# Substitutions in a minibinder against a HIT domain-containing protein

The target is a HIT domain-containing protein from Bacillales.

Target sequence: MNSPECPFCYPSLIKNQQIILENEKAMFLQLEEAKEPGRSLEGAGVIVTKAHRVYPFDLTDGEWLAIKDLLQRAKNLIDEKHVPSGYNIGWNSGEAAGQHIMHAHLHVLPRYEDEQMRGKGIRYLFKHALNRRQGKKEINLAAARKRLHNKK

Starting binder sequence: SEQEVLRRARVRLEELAAEYGLTEEQRRIVRMLFWVYVDFGVFGDLEPEERARRILALVEETMREMAR

Backbone model:
Amino acid sequence: MNSPECPFCYPSLIKNQQIILENEKAMFLQLEEAKEPGRSLEGAGVIVTKAHRVYPFDLTDGEWLAIKDLLQRAKNLIDEKHVPSGYNIGWNSGEAAGQHIMHAHLHVLPRYEDEQMRGKGIRYLFKHALNRRQGKKEINLAAARKRLHNKK
Amino acid sequence: SEQEVLRRARVRLEELAAEYGLTEEQRRIVRMLFWVYVDFGVFGDLEPEERARRILALVEETMREMAR
Repeated sequence: MNSPECPFCYPSLIKNQQIILENEKAMFLQLEEAKEPGRSLEGAGVIVTKAHRVYPFDLTDGEWLAIKDLLQRAKNLIDEKHVPSGYNIGWNSGEAAGQHIMHAHLHVLPRYEDEQMRGKGIRYLFKHALNRRQGKKEINLAAARKRLHNKK
Repeated sequence: SEQEVLRRARVRLEELAAEYGLTEEQRRIVRMLFWVYVDFGVFGDLEPEERARRILALVEETMREMAR
């Protein structure tokens, strides 16, 4: 079921967004670079289902197969046009993970031998010292104290 | 926080849309465009406040075209 204010349900309404590849259940989308380009790596895009699914965990088997088909075809097209040295592929699922458009989308992110961040993979963000929960230790201590008191 | 920056940017986007006299359909489109720019990492190398300002400028350019 499609959502009326979703740019992935209606990708053609977004002037700079283009449908690059398509099959029965999925699309590979790219954003045309602005006149004053920001920093983006060539060939980057997203694979989305045509049906409005919020998370990858909600996808049907047929939608997974459609994404698999487009992922290979997107890689072939990007390889030919840009000759990248590798890819990061992944989902942001939920606001805590940085999801802003609530329509499941698989990021396809080419990587290049000459980029400054070469060799820094998906886990690079999670090695930052700030990657800590603020209240988790206090909750765990409370649970441990409760168990200790119950044994006496 | 980045969430607070984006929230303020969304408020500013609605103010701009009103100043340009956009219809509700046009406002819906520029709201979608804003999130597409955020999600695709446009200006992703900039600090959050400057990034939001630059994204708003791109969306405003579209508003000017719509209002023509």

All structures and binding effects described here are computed predictions, not laboratory measurements.

## W35D

Problem: Is there any binding benefit from W35D, in the binder's second helix?

Solution: None. It is a predicted liability, so the starting design remains the running best. Tryptophan rests against target H100 and I101, whereas aspartate reaches only I101, and binder V36 loses target I14. A small, charged side chain probably covers this patch poorly.

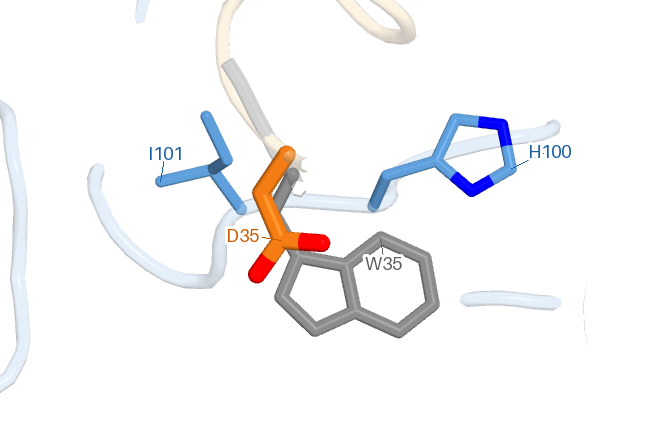
W35D beside target H100 and I101, with the old side chain gray, the new one orange and target residues blue. Throughout, dashed lines are the polar contacts of just the one model drawn; a bond that most other predictions lack is treated as absent in the text.

## D39L

Problem: Does D39L, in helix 2, leave binding unchanged?

Solution: Yes, predicted binding is about the same, and D39 stays. Aspartate touches target I101 and hydrogen-bonds to H105. Leucine gives up the bond but adds target F8 and H107, while binder V38 and F40 lose some packing. The gains and losses may cancel.

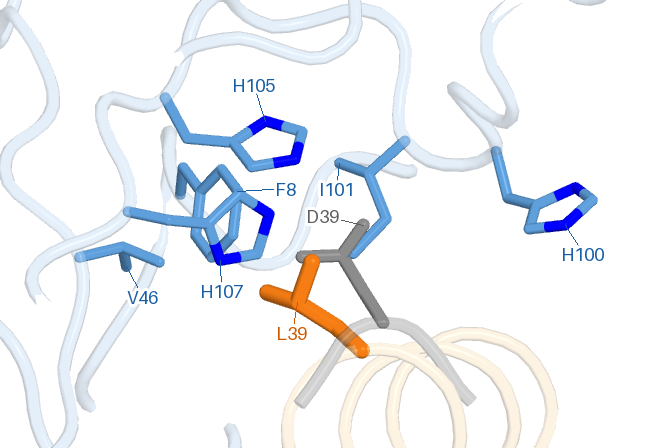
D39L among target F8, I101, H105 and H107.

## E65G

Problem: If E65G goes into helix 3, is the complex more or less stable?

Solution: About equally stable in the model, and the mutant is not kept. Glycine removes the salt bridge to target K15, suggesting that this charge pair contributes little.

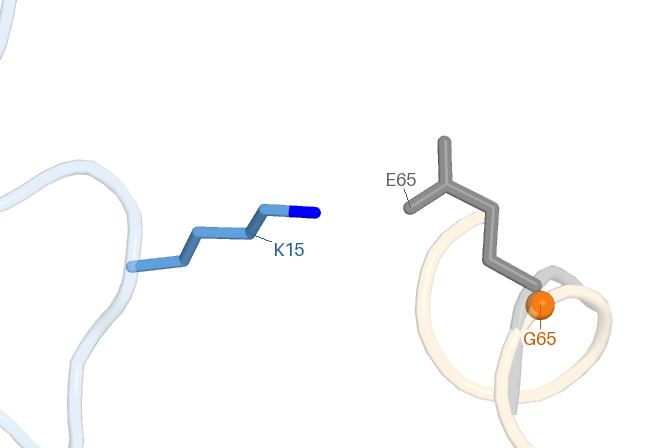
E65G near target K15.

## T23D

Problem: What is the binding outcome of T23D?

Solution: Predicted binding is essentially unchanged, and T23 stays. Neither side chain makes lasting contact with the target from this loop.

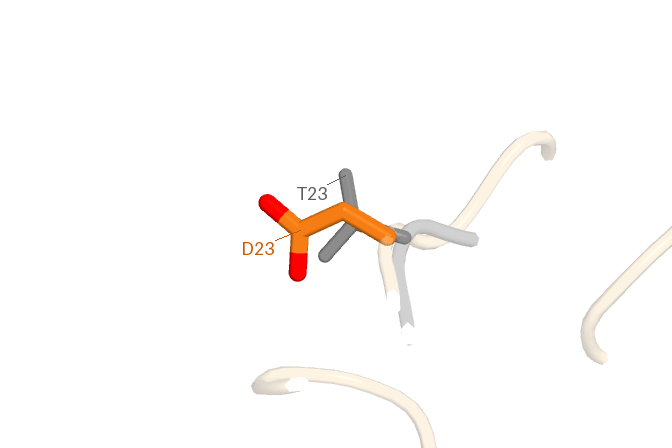
T23D, with no target residue close enough to show.

## L33R, W35L and D45Y

Problem: Does binding survive L33R, W35L and D45Y intact?

Solution: Yes, and it is predicted to improve, making this mutant the running best. In helix 2, binder L33 only grazes target I14. Arginine lies against I14 and K15, hydrogen-bonds to the K15 backbone and forms a salt bridge with target E33. Binder L35 keeps target I101 but loses H100.

In the loop, binder Y45 packs against target R39, which aspartate hardly reaches; aromatic rings often pair well with arginine's flat, charged end. Binder Y37 also switches its hydrogen bond from target N16 to E33, and binder V42 joins it against E33. This mutant alone cannot show which substitution is responsible.

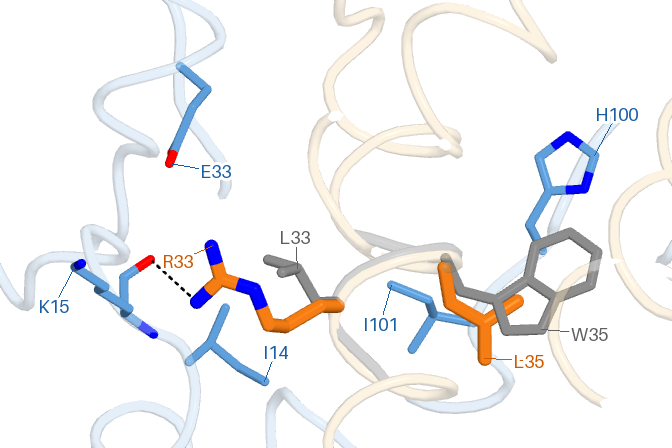
L33R and W35L with target I14, K15, E33, H100 and I101.

## E65W

Problem: Does E65W bring any binding benefit?

Solution: None. It is a modelled liability and is dropped. Tryptophan loses the salt bridge to target K15 and finds no steady partner, while binder F40 trades target L29 for A34. Since glycine is tolerated here in the starting design, bulk may matter more than the missing bridge.

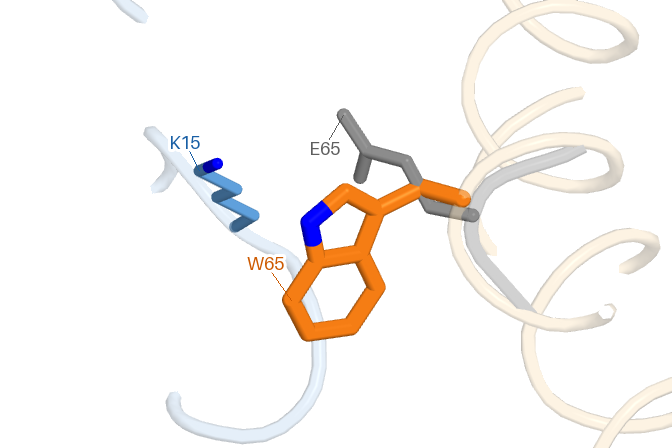
E65W near target K15.

## V36I, D39S and E65W

Problem: Do V36I, D39S and E65W together leave binding unchanged?

Solution: No, predicted binding goes down, and none is kept. In helix 2, isoleucine gains target F8 and I101 but loses I14, and serine loses target H105. Tryptophan again breaks the bridge to target K15. E65W is unfavorable alone, so the other two cannot be judged here.

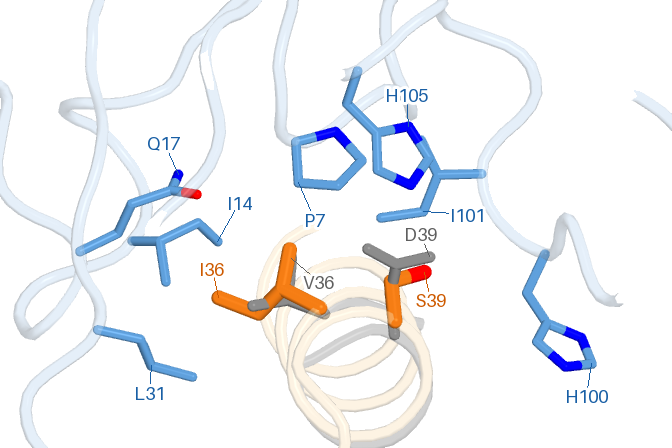
V36I and D39S with target P7, I14, L31, I101 and H105.

## D39G

Problem: With D39G in the binder, is the complex more or less stable?

Solution: About equally stable by prediction, and D39 stays. Glycine loses the hydrogen bond to target H105 and only brushes I101 and H107. Binder M32 also loses target C6, and binder E65 its salt bridge. As with leucine, the H105 bond appears dispensable.

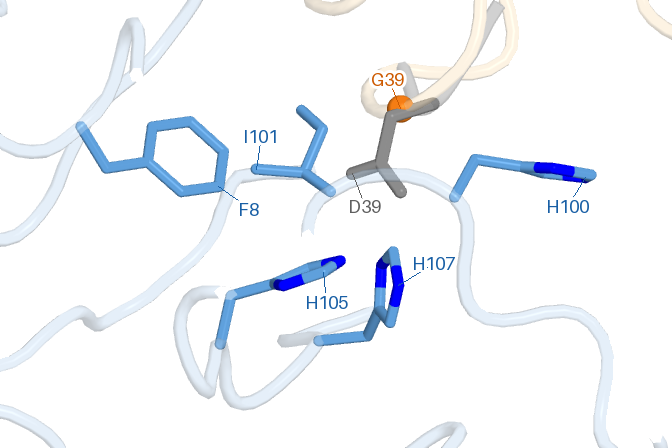
D39G facing target I101, H105 and H107.

## R28H

Problem: How does binding fare with R28H, in helix 2?

Solution: Predicted binding is impaired, so R28 stays. Histidine still touches target E5 and adds a hydrogen bond to its backbone. However, binder R31 loses its salt bridge to E5, binder E65 its bridge to target K15, and binder R33 its contact with target I14. These losses may outweigh new contacts around target H100 and I101.

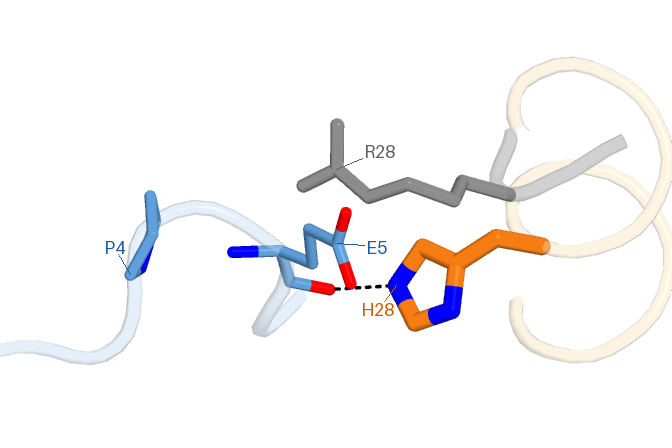
R28H beside target P4 and E5.

## I29F, M32L and F43R

Problem: Does binding come through I29F, M32L and F43R intact?

Solution: No, it is predicted to weaken greatly, and the mutant is discarded. Beforehand, binder M32 in helix 2 lies across target E5, C6, P7 and I14, while binder I29 and loop residue F43 skim target L13 and E36, respectively. The mutant cannot be placed reliably on the target, so contacts cannot identify the cause.

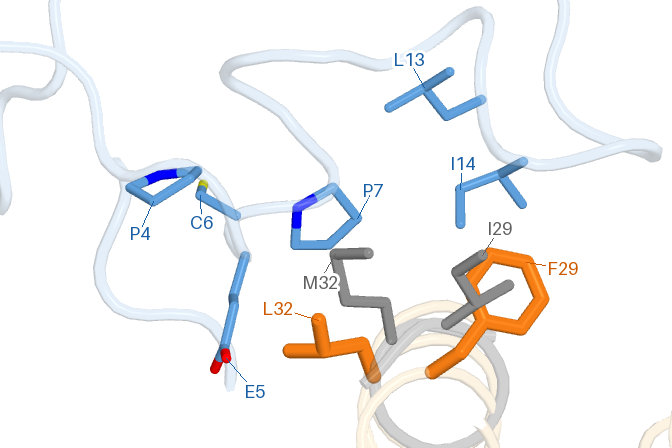
M32L and I29F with target E5, C6, P7, L13 and I14.

## R33N

Problem: Is there any binding benefit from R33N?

Solution: Neither benefit nor harm is predicted, and binder R33 stays. Asparagine keeps target I14 but gives up K15 and the salt bridge with target E33. Arginine's polar contacts thus seem less important than they look.

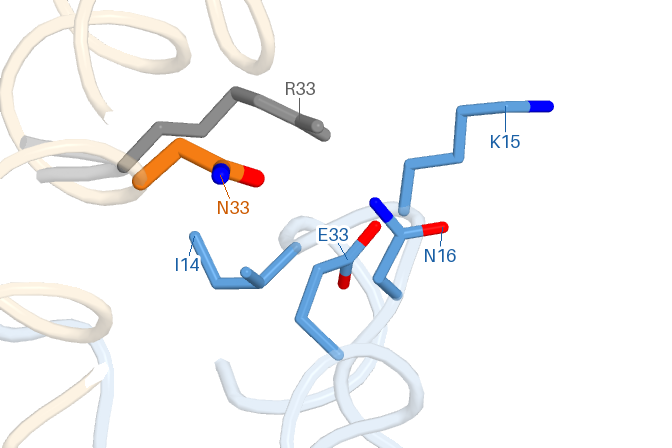
R33N with target I14, K15, N16 and E33.

## M32L

Problem: Does M32L alone leave binding unchanged?

Solution: No, computed binding goes down, so M32 stays. Leucine retains target P7 but loses E5, C6 and I14, and binder R31 loses its bridge to E5. Methionine's longer, flexible chain probably follows this surface better than a branched one.

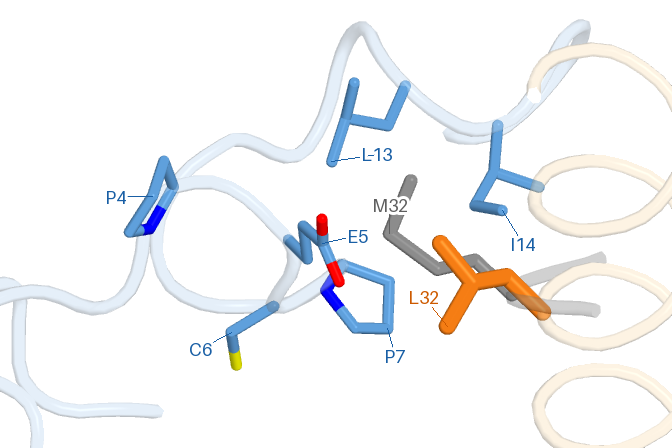
M32L against target E5, C6, P7 and I14.

## D39G, Y45D and E47P

Problem: If D39G, Y45D and E47P go in together, is the complex more or less stable?

Solution: Less stable in the model, and the running best stands. Glycine again loses target H105, aspartate loses the tyrosine's packing against target R39, and loop position 47 has no steady contact either way. D39G is neutral alone, which points toward the missing ring, though proline could also distort the loop.

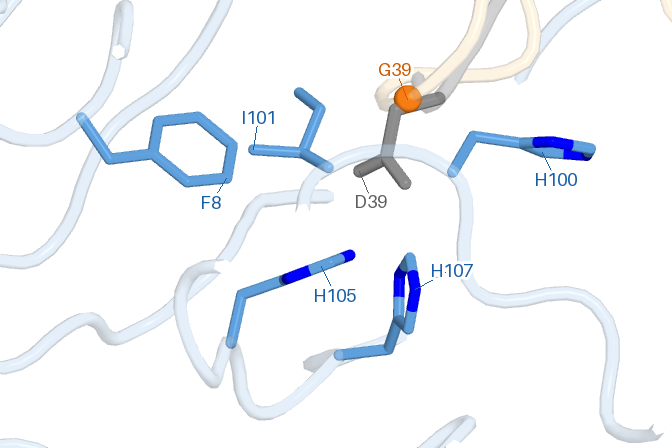
D39G near target I101, H105 and H107.

## Y45E

Problem: What is the binding outcome of Y45E?

Solution: Impaired binding is predicted, so Y45 stays. Glutamate makes no lasting contact with target R39 despite its opposite charge. Binder R33 loses its bridge to target E33, binder Y37 stops packing there, and binder E24 approaches the like-charged target E5. The ring seems to suit R39 better than an acid does.

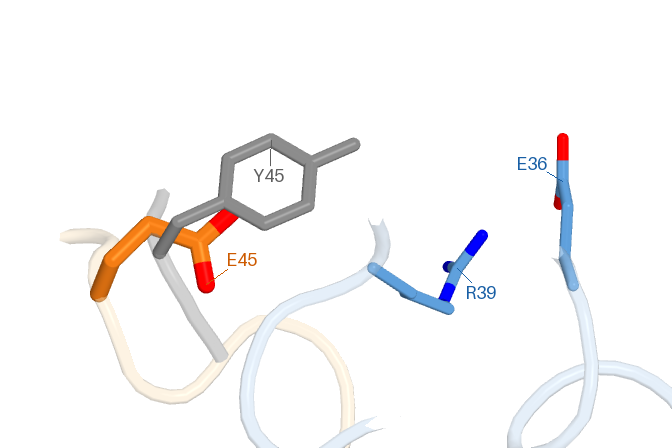
Y45E beside target E36 and R39.

## Y37L

Problem: Does binding survive Y37L, in helix 2, intact?

Solution: Yes, and predicted binding improves greatly, so this mutant becomes the running best. Tyrosine touches target L31 and E33 and hydrogen-bonds to E33; leucine keeps only the E33 packing. Binder V36 gains target Q17, while binder R33 loses target I14 and sits near the positive charge of K15. These contacts do not explain so large a gain, although a smaller side chain may let the helix settle better.

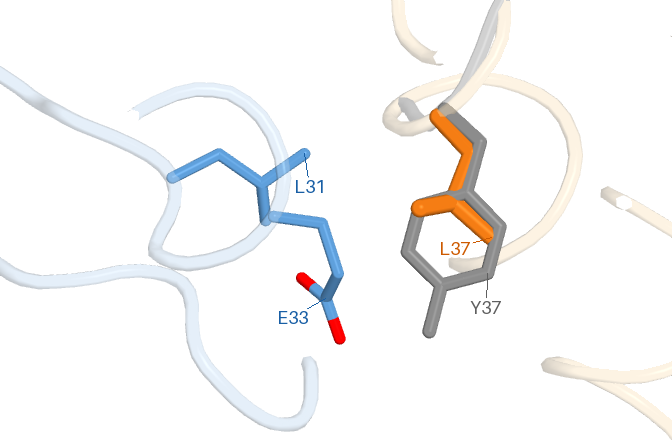
Y37L beside target L31 and E33.

## V5A, D39G and F43G

Problem: Do V5A, D39G and F43G offer any binding benefit?

Solution: None. Together they are a predicted liability and are dropped. Position 5, in helix 1, has no steady target contact, G39 loses target H105, and loop position 43 only skims the target before and after. Binder V36 loses target Q17 as binder L35 gains target P7. No cause is isolated, but the added glycines may loosen the binder.

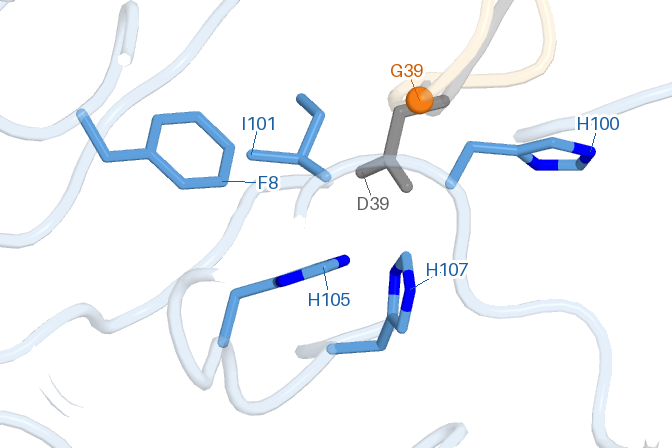
D39G opposite target I101, H105 and H107.

## Q3R

Problem: Does Q3R leave binding unchanged?

Solution: Yes, modelled binding is about the same, and Q3 stays. Neither residue engages the target steadily from this spot in helix 1.

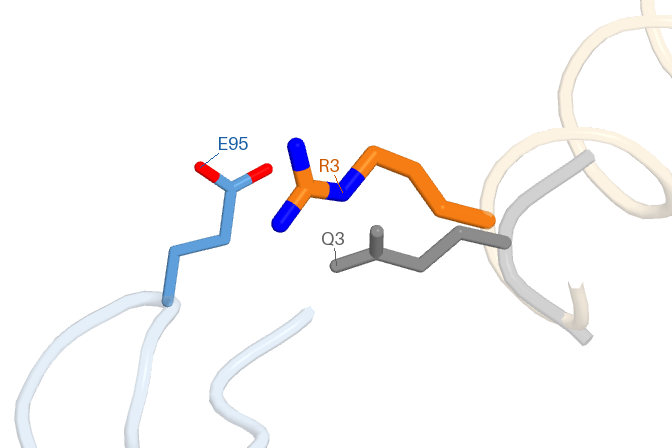
Q3R with target E95.

## F40M

Problem: With F40M in helix 2, is the complex more or less stable?

Solution: Less stable by prediction, so F40 stays. Phenylalanine contacts target F8, L29, Q30, L31, A34 and V46, while methionine reaches only L31 and V46. This largely hydrophobic pocket appears to favor a broad ring.

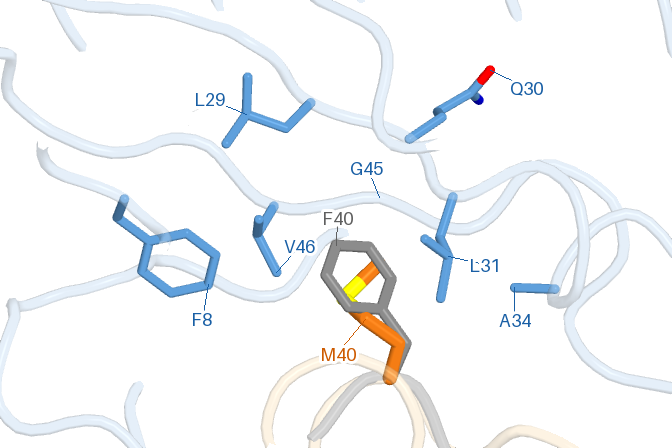
F40M among target F8, L29, Q30, L31, A34 and V46.

## D39P

Problem: How does binding fare with D39P?

Solution: Predicted binding is severely impaired, and the mutant is rejected. Proline keeps target I101 but loses H105, and binder V36 shifts from target I14 and Q17 toward F8. Leucine and glycine lose the H105 hydrogen bond harmlessly, so the likelier cause is proline disrupting helix 2 beside binder F40.

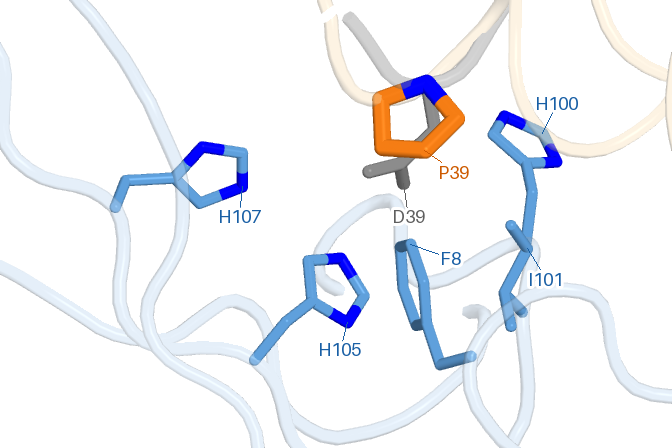
D39P with target F8, I101 and H105.

## What this target wants from a binder

The overall best design carries L33R, W35L, Y37L and D45Y, and is predicted to bind far better than the start.

Final binder sequence: SEQEVLRRARVRLEELAAEYGLTEEQRRIVRMRFLVLVDFGVFGYLEPEERARRILALVEETMREMAR

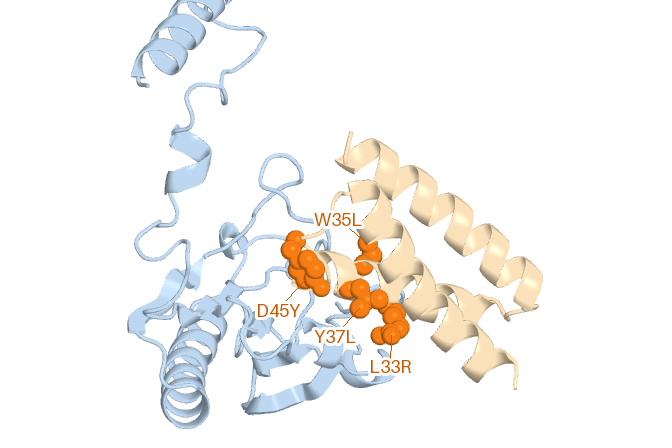
The final complex, with the target pale blue, the binder pale orange and the substituted side chains as orange spheres.

The predictions favor an interface carried by helix 2, with flexible methionine at 32 across target E5, C6, P7 and I14, and phenylalanine at 40 in the hydrophobic pocket. They strongly prefer leucine to tyrosine at 37. They also favor arginine over histidine at 28, beside target E5, and tyrosine at loop position 45 against target R39.

Binder positions 33, 39 and 65 can each lose their polar contacts at little predicted cost, and positions 3 and 23 tolerate the changes tried. The predictions argue against aspartate at 35, acids at 45, tryptophan at 65 and especially proline at 39 or the combination of I29F, M32L and F43R.